User: The target is an RCK C-terminal domain-containing protein from Bacillus.

Target sequence: MDIANPLTVHYIDTVLYGIEQSFVIEEIQVGKDSILASKSLLESNVRNQFGVTILAILRDGDIIHNPTGQEKLQEHDMIIVFGSVEKLRQFEKELQSKR

Starting binder: GPRGGWVIKMPATKDPKLDELVAAAFAKALTAVLSKIGFAAFRKPKTIYVSQKDYDRLAKIVRAHLKKNPGDALNPNFDDAEIEELIEIFKEAQ

Structure prediction before any mutation:
Amino acid sequence: MDIANPLTVHYIDTVLYGIEQSFVIEEIQVGKDSILASKSLLESNVRNQFGVTILAILRDGDIIHNPTGQEKLQEHDMIIVFGSVEKLRQFEKELQSKR
Amino acid sequence: GPRGGWVIKMPATKDPKLDELVAAAFAKALTAVLSKIGFAAFRKPKTIYVSQKDYDRLAKIVRAHLKKNPGDALNPNFDDAEIEELIEIFKEAQ
């Protein structure tokens, strides 16, 4: 949703409440032949490299919530991810990268 | 980009490290709630506004956690009691 930008609303928010930030929760599928498939979350360095948090892995009707760094992504996993829109876009591109 | 799922709006303060940790703490509450009601729920369009009051409550939990676990600043492992407090804040913010 685009913010209708009357200058008064933006300035009041900045003066009274500081700057607002936005986060999203998105469902992203691990791509076929993904370079991140079969790597642990630690080996993929997801948190440090992409700045996103994987909340859950949906696999074959099961949910692995709050996965540890030892958990491995698999092809066709659906993952629930939290982060800013820009960081999630970058992470999604990496998840869809082959090899 | 988001395609019409949940959007969480939070205050951004002059302490971006704390802001990131508060967001991560809130995400843990979201995970616990979504686990109970079904993860498909996040696909419905919804904007969740975390007020400054809610932010301050989350920040208090984060700071208490980091006092006990000073090396845990980048990706805190909140315990069950902390997660229950985070869920309570989420429920009251709705």

Expert: The structures and binding outcomes here are computed, not measured, and may be mistaken.

User: What does p.Ala12Leu + p.Arg43Asn do to the binder?

Expert: Binder Ala12, in a loop, has a backbone hydrogen bond to target Ile19 and lies against Ile19, Glu20 and Gln21. Arg43, in binder helix 2, forms a salt bridge with target Glu27. The mutant comes out behind in the prediction. Both the bond and the bridge disappear. Leucine may crowd the loop, though either mutation could be responsible.

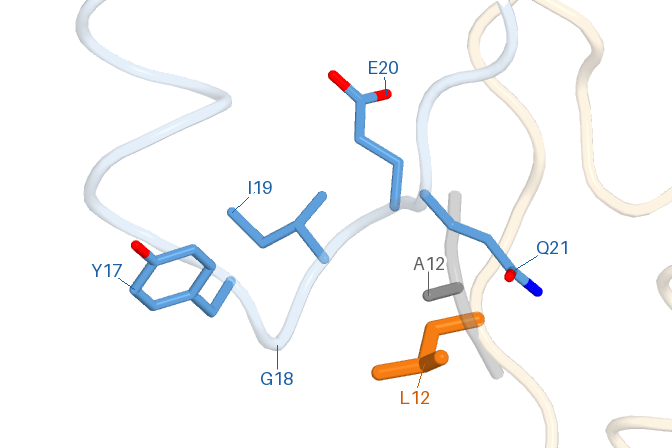
p.Ala12Leu near target Ile19, Glu20 and Gln21, with the old side chain gray, the new one orange and target residues blue. Only one of the repeated predictions is pictured each time, with dashes for its possible hydrogen bonds; the discussion ignores those that don't recur across predictions.

User: What about p.Leu30Phe?

Expert: Leu30, in binder helix 1, only grazes target Ile25. The prediction puts this mutant level with the parent sequence, which stays. The ring packs against Ile25, but that extra contact apparently brings no net benefit.

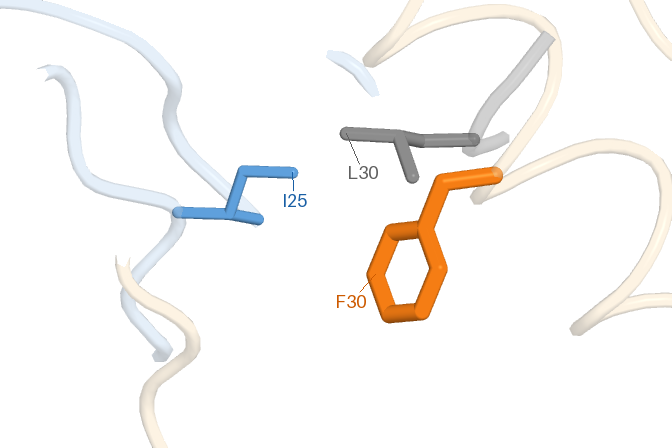
p.Leu30Phe beside target Ile25.

User: And p.Thr31Phe, next door?

Expert: Binder Thr31 rests on target Leu55. This also comes out level and is not kept. Phenylalanine additionally reaches target Ala56 and Ile80, while binder Phe39 loses touch with Ala56, so one ring may simply take over surface from another.

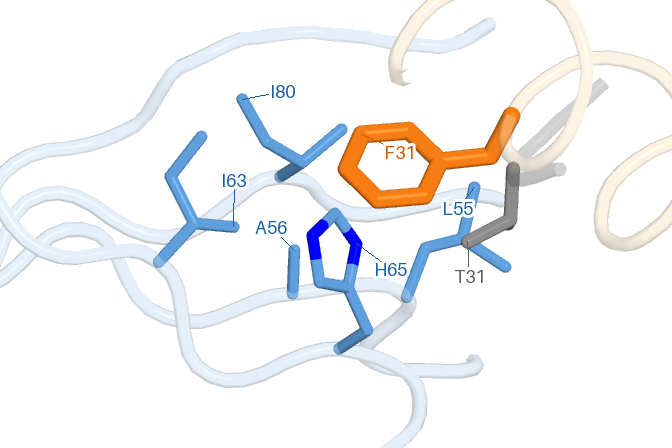
p.Thr31Phe among target Leu55, Ala56 and Ile80.

User: How does p.Met10Gly fare?

Expert: Met10, in binder strand 1, pairs its backbone with target Gln21 and leans on target Phe23. The predicted result is a tie, so methionine stays. Glycine keeps the backbone bond but gives up the packing. New contacts from binder helix 1 to target Phe23 and Phe82 may compensate.

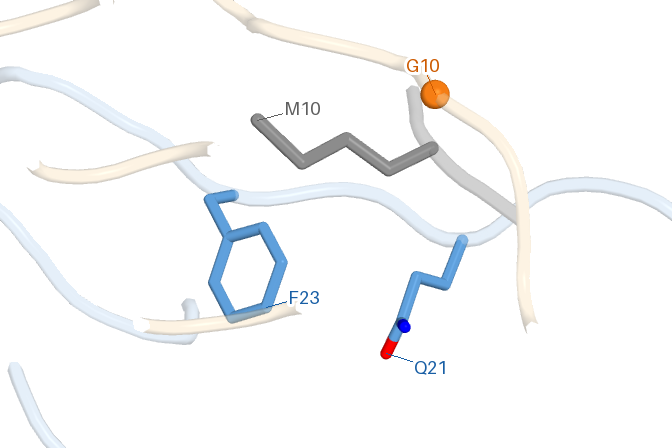
p.Met10Gly with target Gln21 and Phe23.

User: What happens with p.Leu30Ala?

Expert: This replaces the binder leucine that skims target Ile25. It comes out ahead in the prediction and becomes the parent sequence. Alanine hardly touches Ile25 either, but the binder shifts: its Trp6 pairs backbones with target Ile25, its Asp19 bonds to target Gln21, and its Arg3 bridges to target Glu92. A small side chain may let the helix settle better, although these bonds also appear in mutants that tie.

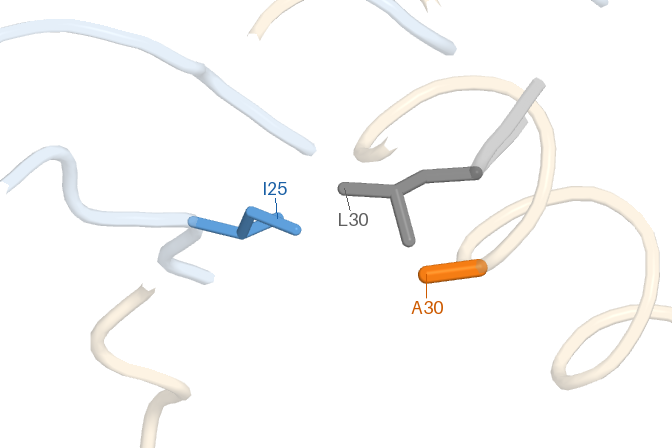
p.Leu30Ala next to target Ile25.

User: What about p.Ala23Ile + p.Ala27Val?

Expert: Both alanines lie in binder helix 1 against target Phe82, with Ala23 also on target Phe23 and Ala27 on target Ile25. The pair falls behind in the prediction. Valine adds target Leu55, but binder Met10 leaves target Phe23, and binder Glu20 loses its salt bridge to target Arg47. The branched side chains may prop the helix away from the target.

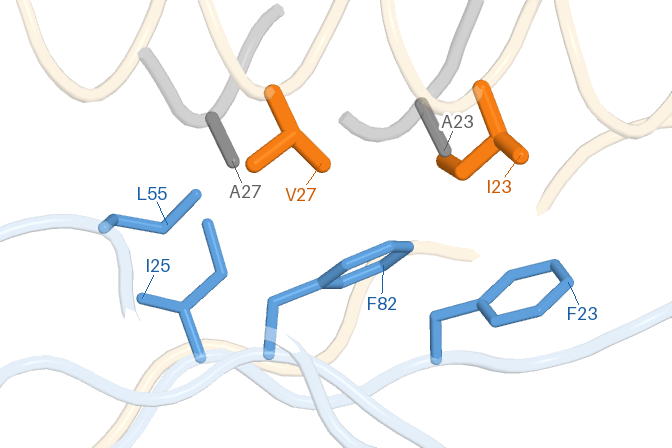
p.Ala23Ile + p.Ala27Val facing target Phe23, Ile25, Leu55 and Phe82.

User: And p.Glu20Lys + p.Ala23Trp?

Expert: In helix 1, binder Glu20 pairs with target Arg47, and binder Ala23 meets target Phe23 and Phe82. The prediction places this mutant behind. Lysine finds no stable partner, and tryptophan trades Phe82 for target Gln21. Charge reversal, added bulk or both could be the cause.

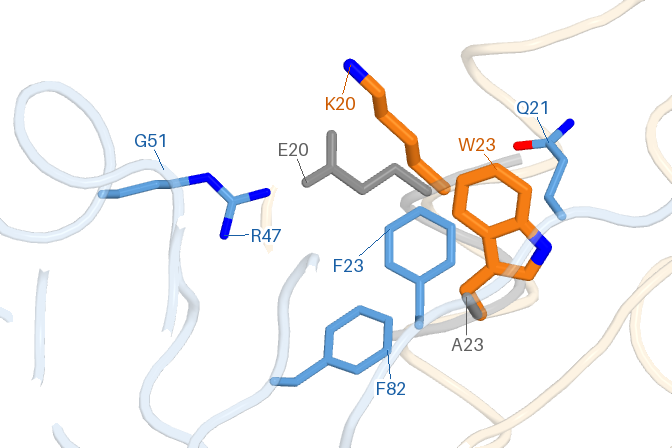
p.Glu20Lys + p.Ala23Trp with target Gln21, Phe23, Arg47 and Phe82.

User: What does p.Ala27Lys do?

Expert: Binder Ala27 sits against the hydrophobic target residues Ile25 and Phe82. This mutant comes out far behind in the prediction. Lysine hydrogen-bonds to target Thr53 but brings its positive charge close to target Arg47, whose bridge to binder Glu20 breaks. Binder Ala23 also leaves Phe82. Repulsion and crowding probably act together.

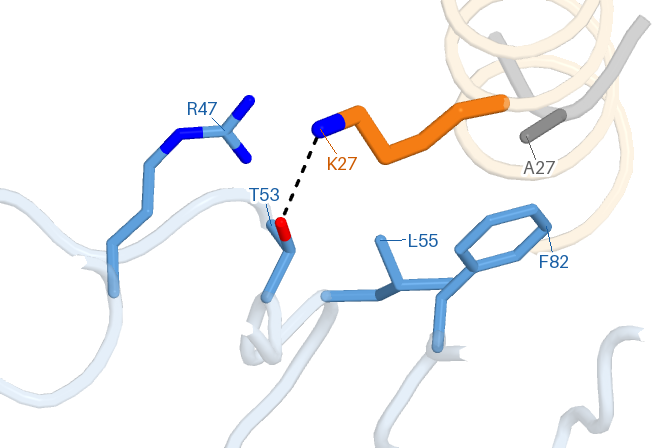
p.Ala27Lys near target Arg47, Thr53, Leu55 and Phe82, with the old binder overlaid on the new pose.

User: How about p.Ala30Met?

Expert: Binder Ala30 has only glancing contact with target Ile25. Methionine comes out behind in the prediction, although it packs on Ile25. Together with leucine and phenylalanine, this suggests that smallness matters more here than added contact.

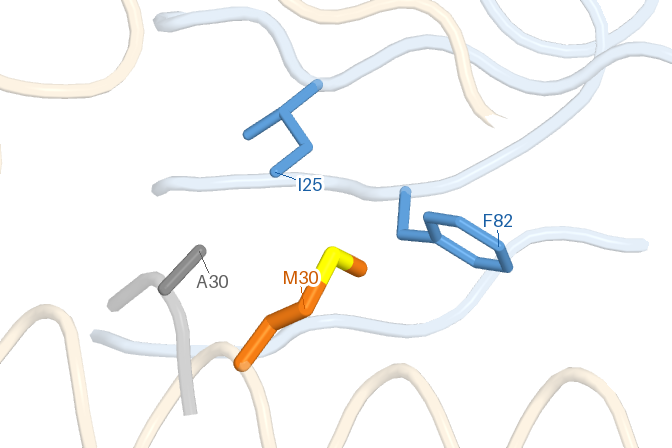
p.Ala30Met with target Ile25 and Phe82.

User: What of p.Lys9His + p.Ala12Thr?

Expert: Lys9, in binder strand 1, forms a salt bridge with target Glu20 and a hydrogen bond with target Ser22. Binder Ala12 pairs backbones with target Ile19. In the prediction, the mutant lands behind. Histidine hydrogen-bonds to both of lysine's partners but lacks the salt bridge. Threonine keeps the backbone bond, yet binder Pro11 and Asp19 lose their bonds to target Gln21. Lost charge or a disturbed loop could explain it.

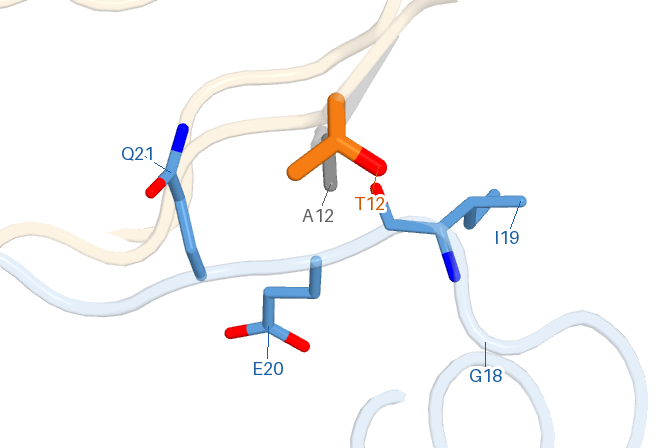
p.Ala12Thr beside target Ile19, Glu20 and Gln21.

User: And p.Phe39Tyr + p.Asn75Asp?

Expert: Phe39, in binder helix 2, covers target Leu58, Ile63 and Ile80, while the binder's loop residue Asn75 brushes target Thr53 and Asn66. The mutant comes out even and is set aside. Tyrosine preserves the packing and adds a hydrogen bond to target His65, and aspartate has no lasting contact. The new bond may only replace one with water.

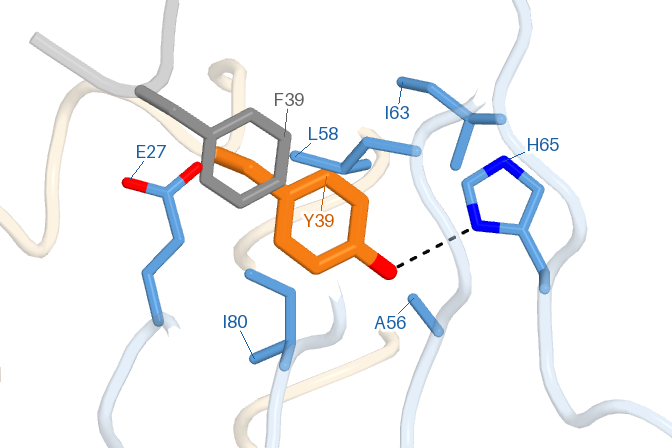
p.Phe39Tyr among target Leu58, Ile63, His65 and Ile80.

User: How does p.Ala24Leu + p.Ser35Ala compare?

Expert: In binder helix 1, Ala24 touches target Phe82, and Ser35 scarcely reaches target Ile63 and His65. The prediction puts the pair ahead, and both mutations join p.Leu30Ala in the parent sequence. Leucine spans target Thr53 and Phe82, alanine settles on His65, and binder Gly4 gains a backbone bond to target Glu27. Fuller nonpolar packing is a plausible reason, but neither mutation can be credited alone.

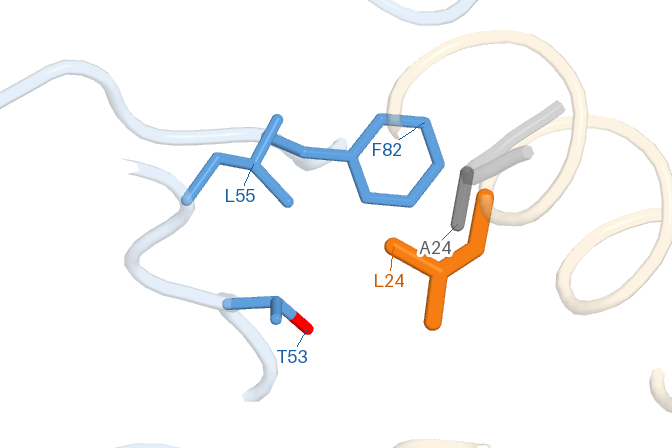
p.Ala24Leu with target Thr53, Leu55 and Phe82.

User: What about p.Glu20Asp + p.Phe42Asp?

Expert: Binder Glu20 lies on target Phe23 and bridges to target Arg47. Phe42, in binder helix 2, covers target Ile25, Glu26, Glu27 and Ile80. This one comes out behind in the prediction. The shorter Asp20 loses the bridge, and Asp42 makes no steady contact, perhaps because an acid suits neither hydrophobic nor acidic neighbours. Either loss could matter.

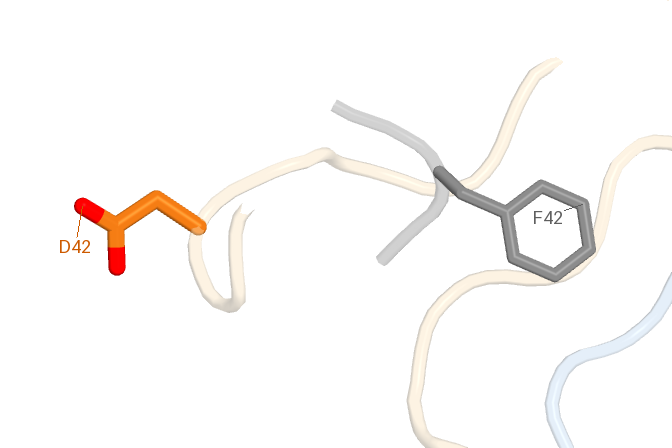
p.Phe42Asp, with the old binder overlaid on the new pose and no target residue near enough to draw.

User: And p.Ile8Leu + p.Ala27Tyr?

Expert: Ile8, in binder strand 1, pairs backbones with target Phe23 and touches target Ile25. Binder Ala27 meets target Ile25 and Phe82. The mutant ends up behind in the prediction. Leucine keeps the backbone bond but moves its packing to Phe23. Tyrosine spreads onto target Phe23 and Val24 and bonds to the Phe23 backbone, while binder Pro11 and Leu74 lose their hydrogen bonds to the target. Bulk at binder position 27 is again a suspect.

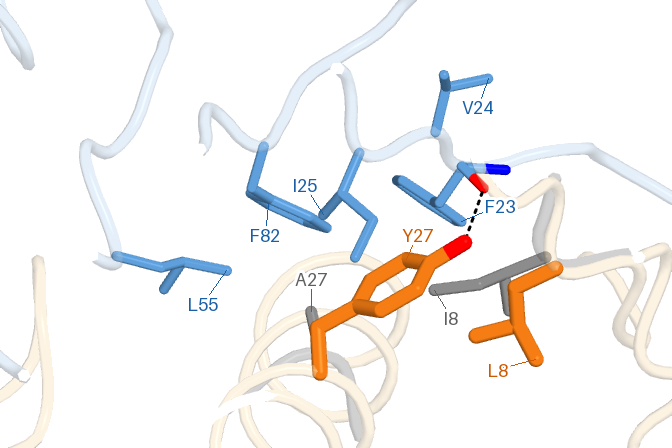
p.Ile8Leu + p.Ala27Tyr near target Phe23, Val24, Ile25 and Phe82.

User: What happens with p.Glu20Asp + p.Lys28Asn?

Expert: Binder Glu20 engages target Phe23 and Arg47, whereas Lys28, on the same helix, only skims target Leu55 and Asn66. The prediction has this mutant behind. Aspartate loses the salt bridge and most of the packing, and asparagine remains marginal. That points toward glutamate's extra reach, without isolating it.

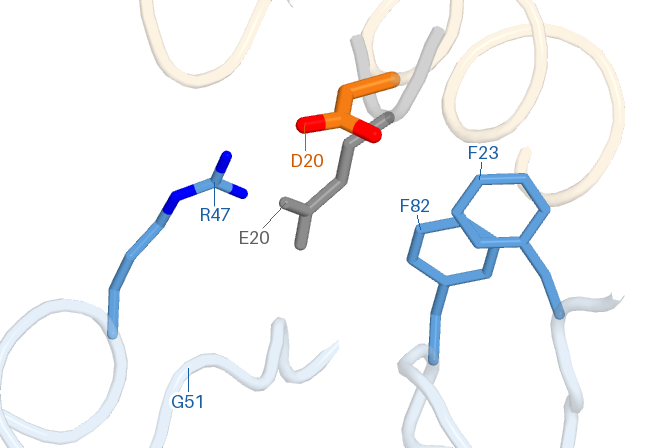
p.Glu20Asp with target Phe23 and Arg47.

User: What does p.Phe42Leu do?

Expert: Binder Phe42 lies across target Ile25, Glu26, Glu27 and Ile80. Leucine comes out level, leaving the parent sequence unchanged. It keeps only the contacts with the isoleucines, suggesting that this hydrophobic patch is the useful part.

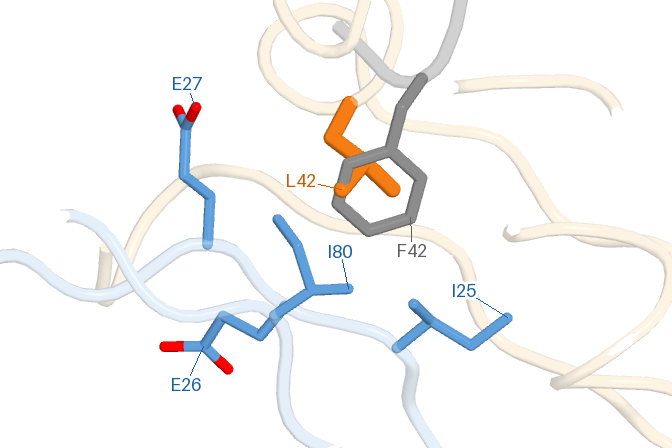
p.Phe42Leu beside target Ile25, Glu26, Glu27 and Ile80.

User: How about p.Ala12Ile + p.Leu24Val?

Expert: Binder Ala12 bonds to the backbone of target Ile19, and binder Leu24 spans target Thr53 and Phe82. Together the mutations come out behind in the prediction. Isoleucine adds packing but loses the backbone bond, and binder Lys9 loses its bridge to target Glu20. Valine no longer reaches Thr53. A crowded loop and reduced helix packing may both contribute.

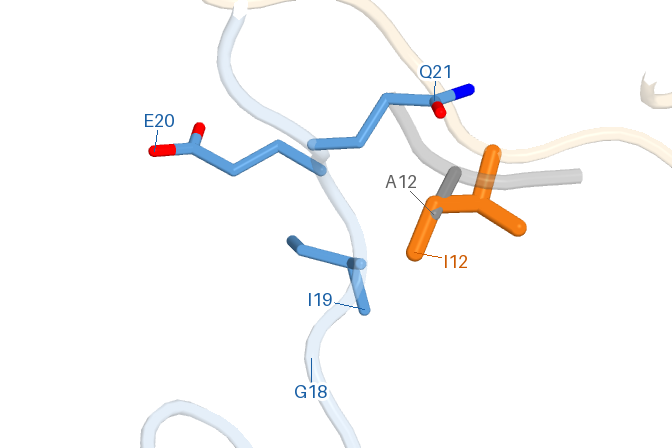
p.Ala12Ile near target Ile19, Glu20 and Gln21.

User: And p.Phe42Leu + p.Arg43Ala?

Expert: Binder Phe42 covers the patch around target Ile25 and Ile80, and binder Arg43 pairs with target Glu27. The prediction shows a tie, and neither mutation is kept. Leucine holds the patch, while alanine loses the bridge. That bridge seems dispensable, though a new one from binder Arg3 to target Glu26 may compensate.

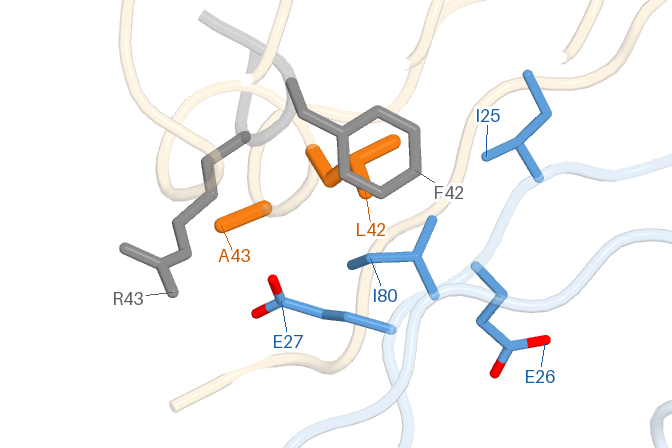
p.Phe42Leu + p.Arg43Ala with target Ile25, Glu26, Glu27 and Ile80.

User: What about p.Phe39Leu + p.Phe42Leu?

Expert: Both binder rings touch target Ile80, with Phe39 also on target Leu58 and Ile63, and Phe42 on target Ile25 through Glu27. The mutant comes out level, so the parent sequence stands. Leu39 lets go of Ile80, but the leucines retain the remaining packing. Hydrophobic character appears sufficient without aromatic rings.

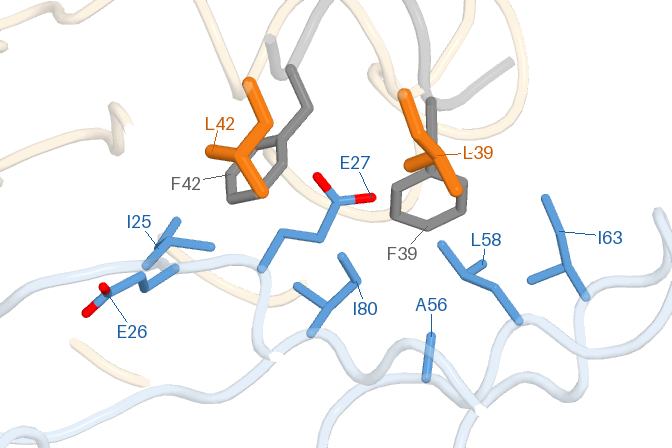
p.Phe39Leu + p.Phe42Leu among target Ile25, Leu58, Ile63 and Ile80.

User: Which design is best overall?

Expert: The one carrying p.Ala24Leu + p.Leu30Ala + p.Ser35Ala, which comes out far ahead of the starting binder in the prediction and has a confidently modelled interface.

Its sequence is: GPRGGWVIKMPATKDPKLDELVALAFAKAATAVLAKIGFAAFRKPKTIYVSQKDYDRLAKIVRAHLKKNPGDALNPNFDDAEIEELIEIFKEAQ

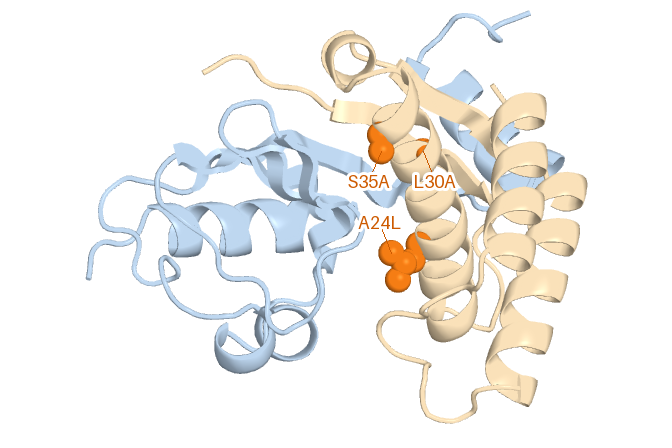
The whole final complex, with the target pale blue, the binder pale orange and side chains that differ from the start as orange spheres.

User: What does this target want from a binder?

Expert: The predictions favor backbone pairing along the target from Ile19 to Glu27, supplied by binder Gly4, Trp6, Ile8, Met10 and Ala12. Beside it, they favor a helix with alanines at binder positions 23, 27 and 30, facing target Phe23, Ile25 and Phe82. Binder Leu24 and Ala35 are favored as a pair, the leucine reaching target Thr53 and Phe82 and the alanine meeting target His65. Binder positions 39 and 42 cover the hydrophobic surface around target Ile80, where leucine serves about as well as phenylalanine.

The predictions also favor keeping binder Glu20 opposite target Arg47, binder Lys9 opposite target Glu20, and alanine at binder position 12, although that evidence comes from combined mutations. They argue against shortening or reversing the acid at binder position 20, enlarging the small residues at binder positions 12, 23, 27 and 30 even when that adds contacts, and above all placing lysine at binder position 27, near target Arg47.